# Mutating an antibody Fv against an Ig-like domain

The target is an Ig-like domain-containing protein from Pancrustacea.

Target sequence: MRCNSVLDSPTCAPNQTRVHGVAKQEKANISCTVEANPPEVHFRWTFNNSAETVDVAPAHIGRGLMAPRTSTLSYTPMTEHDYGTLLCWASNRIGGQRHPCVFHIIAAGECILRRK

Starting heavy (HC) and light (LC) chains, each numbered sequentially: VH: DVQLQESGPSLVKPSQTLSLTCSVTGDSIRFYRWSWIRKFPGNRLEYMGYVDYADNTNYNPSLKSRISITRDTSKNQYYLDLNSVTTEDTATYYCANTSKQYWGQGTLVTVSA VL: DIVLTQSPATLSVTPGNSVSLSCRASQSIKDSLHWYQQKSHESPRLLIKFANELLSGIPSRFSGSGSGTDFTLSINSVETEDFGMYFCQQVREFPHTFGGGTKLEIK

Here is the predicted structure of the unmutated complex.
């Protein structure tokens, strides 16, 4: 059983909303929270679909209210290629996250009937 | 600046394993999908496969029994192994991140007795 | 696998003239088509993604059109630096197959 006082690279916090239904041309805020000690973390976001894996431009990453160990991404899908997974990567002075936090972006109303 | 550099033998004998390394500088390989693509004599391109951030792989079915793509994030390198090569595997091999358009310069591998 | 057929195999053009290159898919790929240029002794260079999205840094004389199975790369007023091979690639389903290429050469 591990205590939270152990220094370690960031890991995904449990109990986060991992599936977001978003309509085309509508903005959604996607929040990623990590557990980290030390708690000072830097975030990077990537987007993954069937064709590509790309960086999310820094302009879409919120710098608003400084919630600890949390990054909020403003995401607006414009085409069918903008549906897929957003990946949240945190690092602290110990190291980078081994496994990213994964957030599924699906078309509104397709949660149960999604096809690939 | 991000640079990809293929390295490995330029000559491989039939039935041997072709092994190539892609060394990446200027960005971490952990975040993305990393591909091998080859160009045959006669200018035909073939997408061989990729390895992703979670070590998931996807291989061209024409190669799936012979191909392995792996990575080592501590060295910032990823690898191609192609088993049981024949002269039909003679090609220029590129490592690439096609999403970000990072390409190696390509390395010619000739399979010949 | 989805087969991409490019035509013509070779296209001879005098600089300043406009050209169109064709790519046809064996089944619908919607807009999931990329266009690459490859000059001698260079790595492929992506020009157009998703049929008509011109990449940053690519001259505006390049454009893409089409959907479904029929796609066109257009070059308005060809320049001497444009000569080389052009490949289409589908990204609808894996493996992301390439077309056989069109060689653009000086007339």
């Amino acid at each position: 059983m591990r205590c939270n006082s152990v220094l370690d690279s960031p890991t995904c916090a449990p109990n986060q909303t991992r599936v977001h239904g978003v309509a085309k041309q509508e903005k959604a805020n996607i929040s990623c929270t990590v557990e980290a000690n030390p708690p000072e973390v830097h975030f990077r976001w990537t987007f993954n679909n069937s064709a590509e894996t790309v960086d999310v431009a820094p302009a879409h990453i919120g710098r608003g209210l400084m919630a600890p160990r949390t990054s909020t991404l403003s995401y607006t899908p414009m085409t069918e290629h903008d549906y897929g997974t957003l990946l949240c990567w945190a690092s602290n002075r110990i190291g980078g996250q081994r496994h990213p936090c994964v957030f599924h972006i699906i078309a509104a109303g397709e949660c149960i009937l999604r096809r690939k | 600046d991000v640079q990809l550099q293929e390295s490995g033998p330029s000559l491989v004998k039939p039935s041997q394993t072709l092994s190539l390394t892609c060394s990446v500088t200027g960005d971490s390989i952990r975040f993305y999908r990393w591909s091998w693509i080859r160009k045959f004599p006669g200018n035909r391109l073939e997408y061989m496969g990729y390895v992703d951030y979670a070590d998931n792989t996807n291989y061209n079915p024409s190669l799936k029994s012979r191909i392995s793509i792996t990575r080592d994030t501590s060295k910032n390198q990823y690898y191609l192994d192609l088993n049981s090569v024949t002269t039909e595997d003679t090609a220029t091999y590129y490592c690439a991140n096609t999403s970000k358009q990072y390409w190696g310069q390509g390395t010619l591998v000739t399979v010949s007795a | 696998d989805i087969v991409l057929t490019q035509s013509p195999a070779t296209l001879s053009v005098t600089p300043g003239n406009s050209v169109s290159l064709s790519c046809r898919a064996s089944q619908s790929i919607k807009d999931s088509l990329h266009w690459y240029q490859q000059k001698s002794h260079e790595s492929p260079r992506l020009l157009i993604k998703f049929a008509n999205e011109l990449l940053s840094g690519i001259p505006s004389r390049f454009s893409g059109s089409g959907s479904g199975t029929d796609f066109t790369l257009s070059i308005n007023s060809v320049e001497t630096e444009d000569f080389g091979m052009y490949f289409c690639q589908q990204v609808r389903e894996f493996p992301h197959t390439f077309g056989g290429g069109t060689k653009l050469e000086i007339k």

Every structure and binding outcome here comes from computation rather than experiment.

## Design 1

Q: HC Y32N with LC E93K: keep or toss?

A: Toss; predicted binding worsens. HC Y32 hydrogen-bonds to target R44 and D55, whereas the shorter asparagine only rests against target T53. Neighbouring HC R33 also loses two hydrogen bonds. LC 93 makes no lasting contact either way, so suspicion falls on the HC mutation.

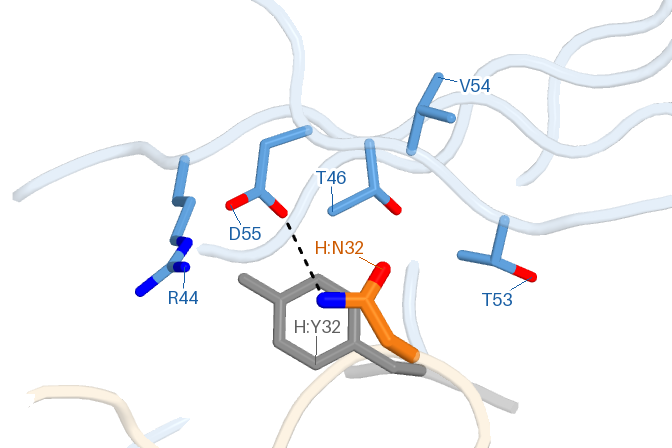
HC Y32N beside target R44, T53 and D55, with the old side chain gray, the new one orange and target residues blue. The close-ups each come from a single predicted structure, whose polar contacts are dashed; the text counts only contacts that most of the models share.

## Design 2

Q: Is HC D27Y with HC S99Y a gain, a loss or neutral?

A: A large predicted loss. HC Y99 lies along target residues 52–55 and bonds to their backbone, but two salt bridges disappear: HC D27 to target R44, and LC K49 to target E52. The added packing apparently cannot compensate.

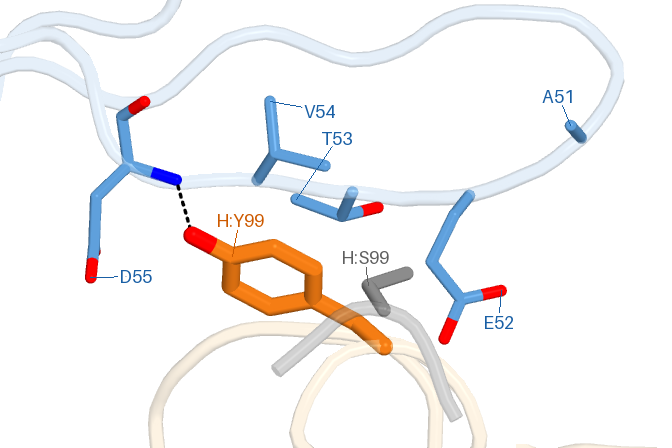
HC S99Y along target E52, T53, V54 and D55.

## Design 3

Q: Do HC Y32N, LC L33I and LC E93S make a better binder?

A: No, a far worse one in the prediction. The asparagine again gives up the bonds to target R44 and D55. Neither LC position touches the target steadily, so the contacts leave the steeper drop than in Design 1 unexplained.

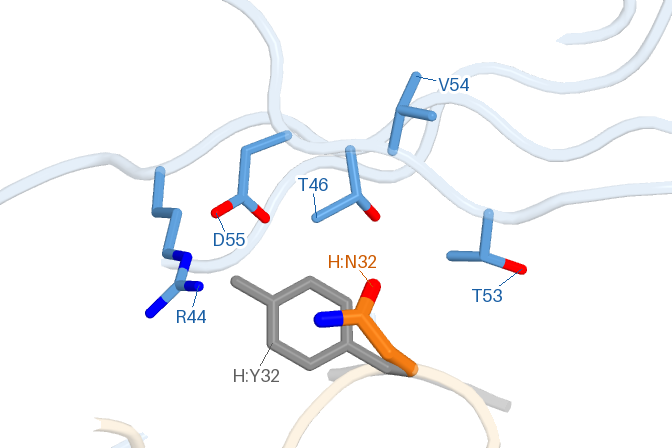
HC Y32N near target R44, T53 and D55.

## Design 4

Q: LC D31S with LC F94H: keep or toss?

A: Keep; modelled binding improves, and both mutations enter the running best. LC D31 sits near target E80, acid against acid. Serine removes that likely repulsion and hydrogen-bonds to target E80 and H81. LC H94 only grazes target S50, while LC H96 gains a bond to that residue's backbone and LC R92 loses its salt bridge to target E80. Charge relief is a plausible cause, though not an isolated one.

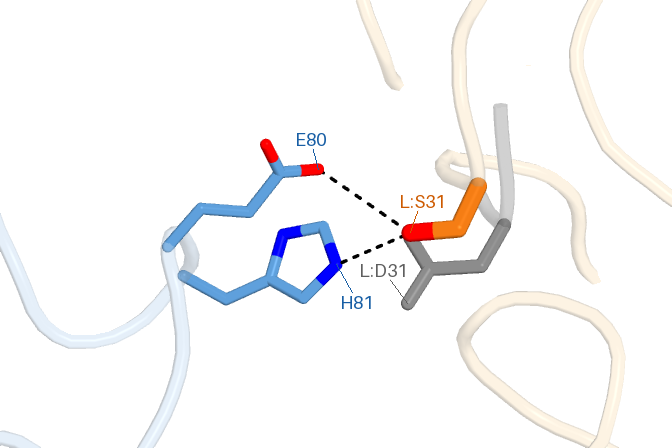
LC D31S beside target E80 and H81.

## Design 5

Q: How would you label HC Y32L, HC D55G and LC H96F together: gain, loss or neutral?

A: A predicted gain, and all three join the running best. HC L32 trades the tyrosine's hydrogen bonds for packing against target T53 and V54, a patch that may suit leucine better than polar asparagine. LC F96 stays against target A51 but drops the backbone bond to target S50. HC 55 makes no steady contact. No single mutation can claim the credit.

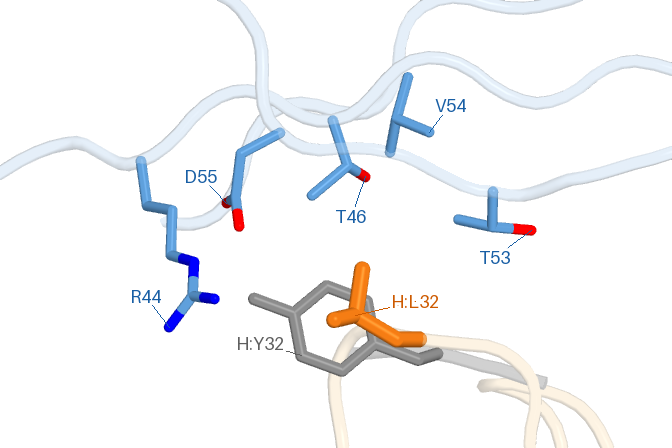
HC Y32L with target R44, T53, V54 and D55.

## Design 6

Q: Do HC Y53L, HC K100Y and LC F50N improve the binder?

A: No, computed binding is far worse. HC L53 still meets target L87, W89 and P100, but HC Y100 forfeits the salt bridge to target D55. LC N50 retains target H81 while losing target A51 and E52. Losing both a charge pair and aromatic packing probably hurts.

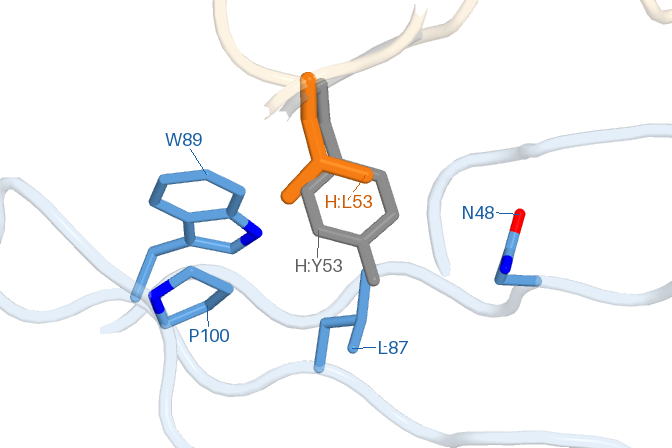
HC Y53L against target L87, W89 and P100.

## Design 7

Q: HC S99D, LC S31Y and LC S32R: keep or toss?

A: Toss; predicted binding falls sharply. LC Y31 bonds to target E80 and LC R32 to target S50, yet HC R33 loses its bonds to target N48, N49 and S50. The new arginine may displace it. HC D99 also puts an acid against target E52, a likely mismatch.

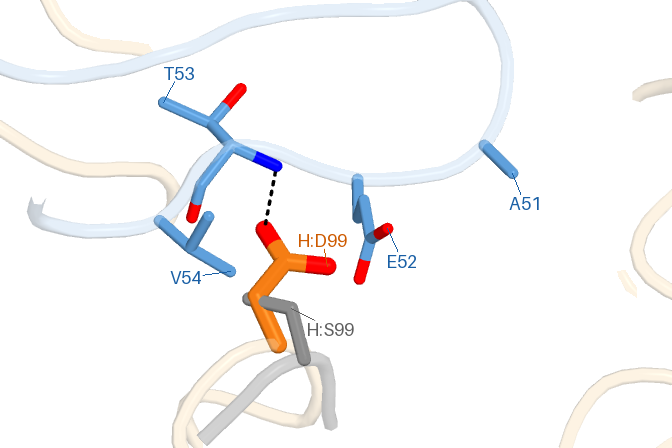
HC S99D next to target E52 and T53.

## Design 8

Q: Gain, loss or neutral for HC D27S with HC R33G?

A: About neutral in the prediction, so the running best stands. HC S27 replaces the salt bridge to target R44 with a hydrogen bond. Glycine abandons the whole network that HC R33 forms with target residues 48–52. The contacts do not explain why this costs so little.

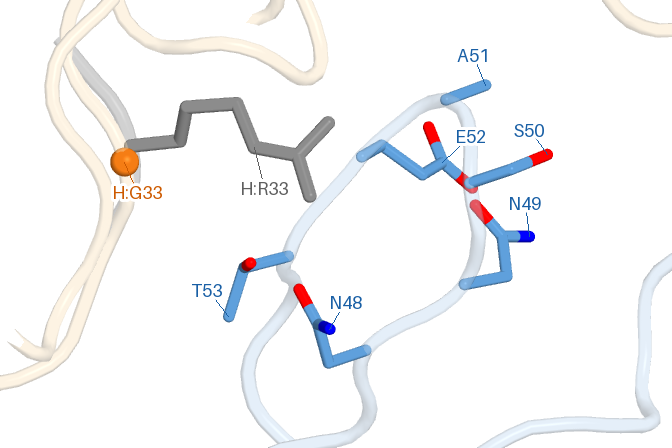
HC R33G beside target N48, N49, S50, A51 and E52.

## Design 9

Q: Do HC R30K and HC T98P make a better binder?

A: Yes, they are predicted to, and both pass into the running best. HC K30 preserves the bond to the target Q97 backbone and adds packing against target W89. HC P98 has no steady contact but may stiffen its loop, CDR-H3. Target E52 gains a hydrogen bond from HC S99 and packing from LC K49. Either mutation could be responsible.

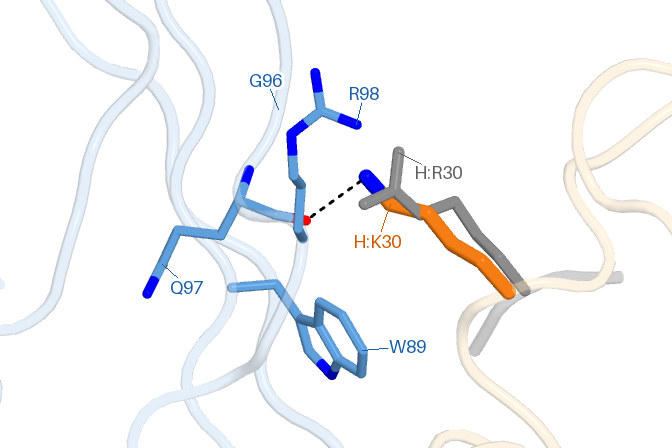
HC R30K near target W89 and Q97.

## Design 10

Q: HC S99L, LC S31D and LC F50A: keep or toss?

A: Toss; modelled binding is much worse. HC L99 loses the hydrogen bond to target E52, LC D31 returns an acid beside target E80, and LC A50 no longer reaches target A51, E52 or H81. New salt bridges from LC K30 and LC R92 to target E80 do not rescue the design.

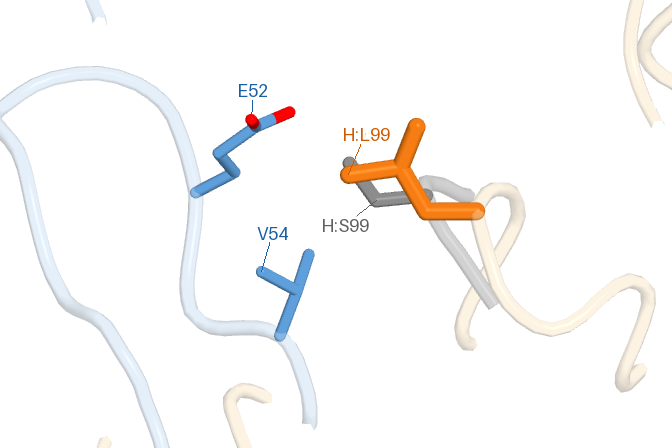
HC S99L with target E52 and V54.

## Design 11

Q: Which label fits HC K30D with HC R33Y: gain, loss or neutral?

A: Loss, by a wide predicted margin. The model cannot place this variant reliably, so its contacts are unknown. Aspartate may be too short to reach target W89 and Q97 as lysine does. Since glycine is tolerated at HC 33 in Design 8, any harm from tyrosine may reflect its rigid bulk near target residues 48–52.

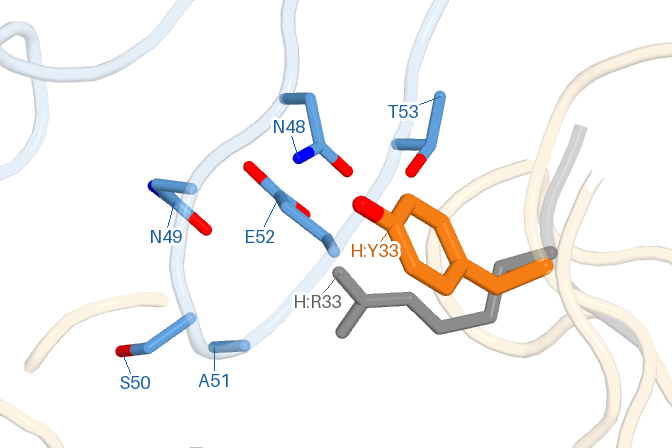
HC R33Y, laid onto the running best's pose, near target N48, S50 and E52.

## Design 12

Q: Is the binder better with HC Y53K and LC S32Q?

A: No, it is predicted to be far worse, and no trustworthy binding arrangement emerges. LC S32 has only a glancing contact with target H81 to lose. HC Y53 covers target L87, W89 and P100, a hydrophobic patch where lysine's charge would probably be costly to bury.

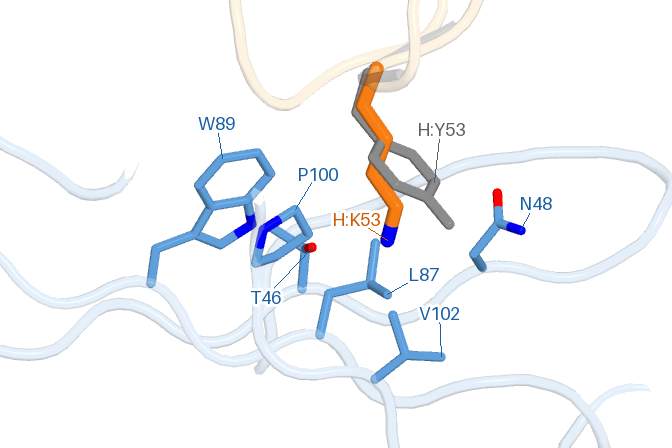
HC Y53K, overlaid on the running best's pose, with target L87, W89 and P100.

## Design 13

Q: HC F31V with LC F50E: keep or toss?

A: Toss; expected binding drops steeply, and the complex is too uncertain to read. Valine removes the ring lying against target R44 and W89. Glutamate replaces another ring with a charge that could repel target E52.

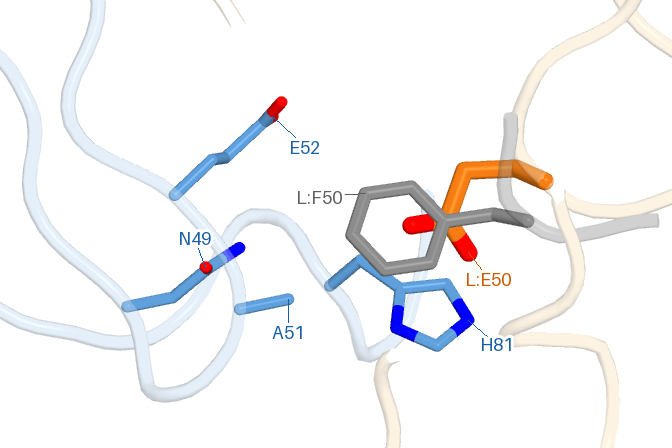
LC F50E, placed on the running best's pose, near target A51, E52 and H81.

## Design 14

Q: Are LC S31T, LC S32Y and LC F50S a gain, a loss or neutral?

A: A predicted loss. LC T31 keeps the bond to target H81, while LC S50 lets go of target A51 and E52. LC Y32 adds packing against target E80 and H81, perhaps partly offsetting the missing ring.

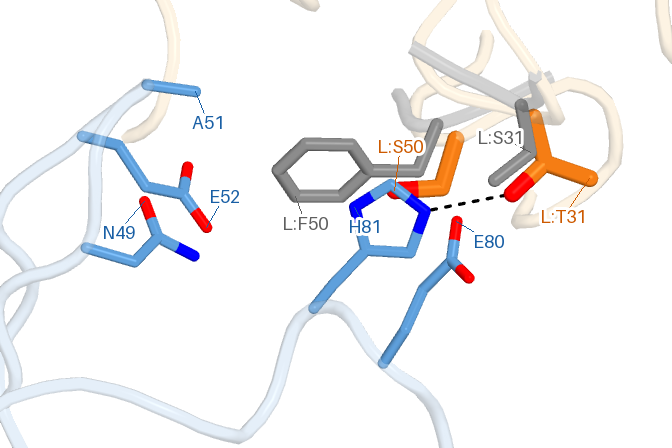
LC F50S and LC S31T with target A51, E52, E80 and H81.

## Design 15

Q: Do HC F31P and HC S99R yield a better binder?

A: No, a far worse one as computed. HC P31 still touches target R44 and W89. HC R99 forms a salt bridge with target E52, but LC K49 loses its own, and HC L32 parts from target V54. The arginine seems to crowd out existing partners, and proline may strain its own loop.

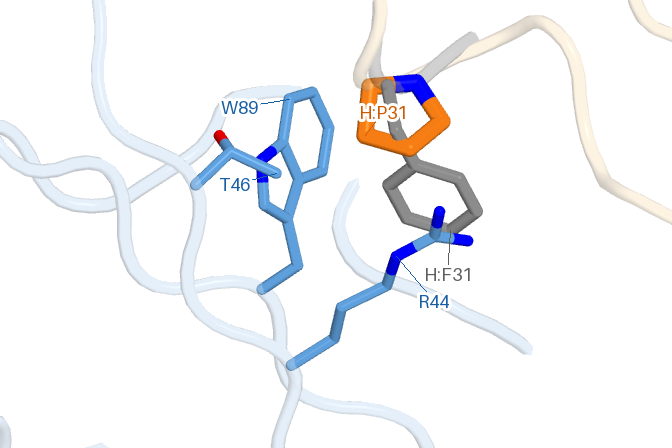
HC F31P against target R44 and W89.

## What the target wants

Design 9 is the overall best, with a confidently modelled interface and far better predicted binding than the start. It carries HC R30K, Y32L, D55G and T98P, plus LC D31S, F94H and H96F.

Final sequence: VH: DVQLQESGPSLVKPSQTLSLTCSVTGDSIKFLRWSWIRKFPGNRLEYMGYVDYAGNTNYNPSLKSRISITRDTSKNQYYLDLNSVTTEDTATYYCANPSKQYWGQGTLVTVSA VL: DIVLTQSPATLSVTPGNSVSLSCRASQSIKSSLHWYQQKSHESPRLLIKFANELLSGIPSRFSGSGSGTDFTLSINSVETEDFGMYFCQQVREHPFTFGGGTKLEIK

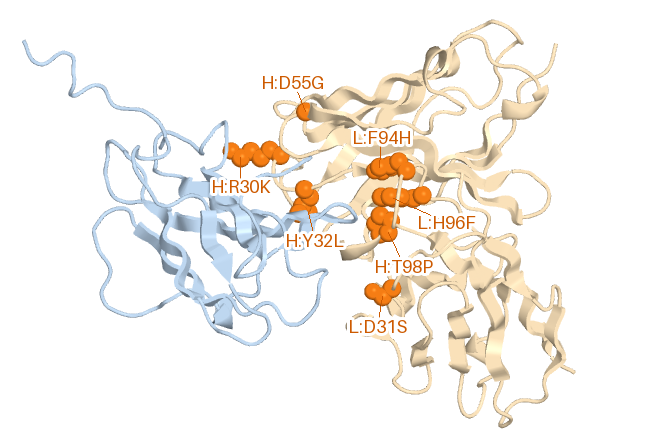
The final complex, with the target pale blue, the binder pale orange and side chains that differ from the start as orange spheres.

Because every design combines mutations, preferences at single positions are inferences. The predictions favor aromatic rings at HC 31 for target R44 and W89, at HC 53 for target L87, W89 and P100, and at LC 50 for target A51, E52 and H81. They also favor nonpolar leucine at HC 32 against target T53 and V54, and lysine at HC 30 along target W89.

Around the target's acids, the favored design pairs LC K49 with target E52 and HC K100 with target D55, and keeps small, neutral serines at HC 99 and LC 31. HC D27 and HC R33 appear more dispensable than their contacts suggest.

The predictions argue against acids near target E52 or E80, larger side chains at HC 99, asparagine at HC 32 and charge over the hydrophobic patch. New contacts offer little predicted benefit when they come at the expense of the rings or the lysine salt bridges.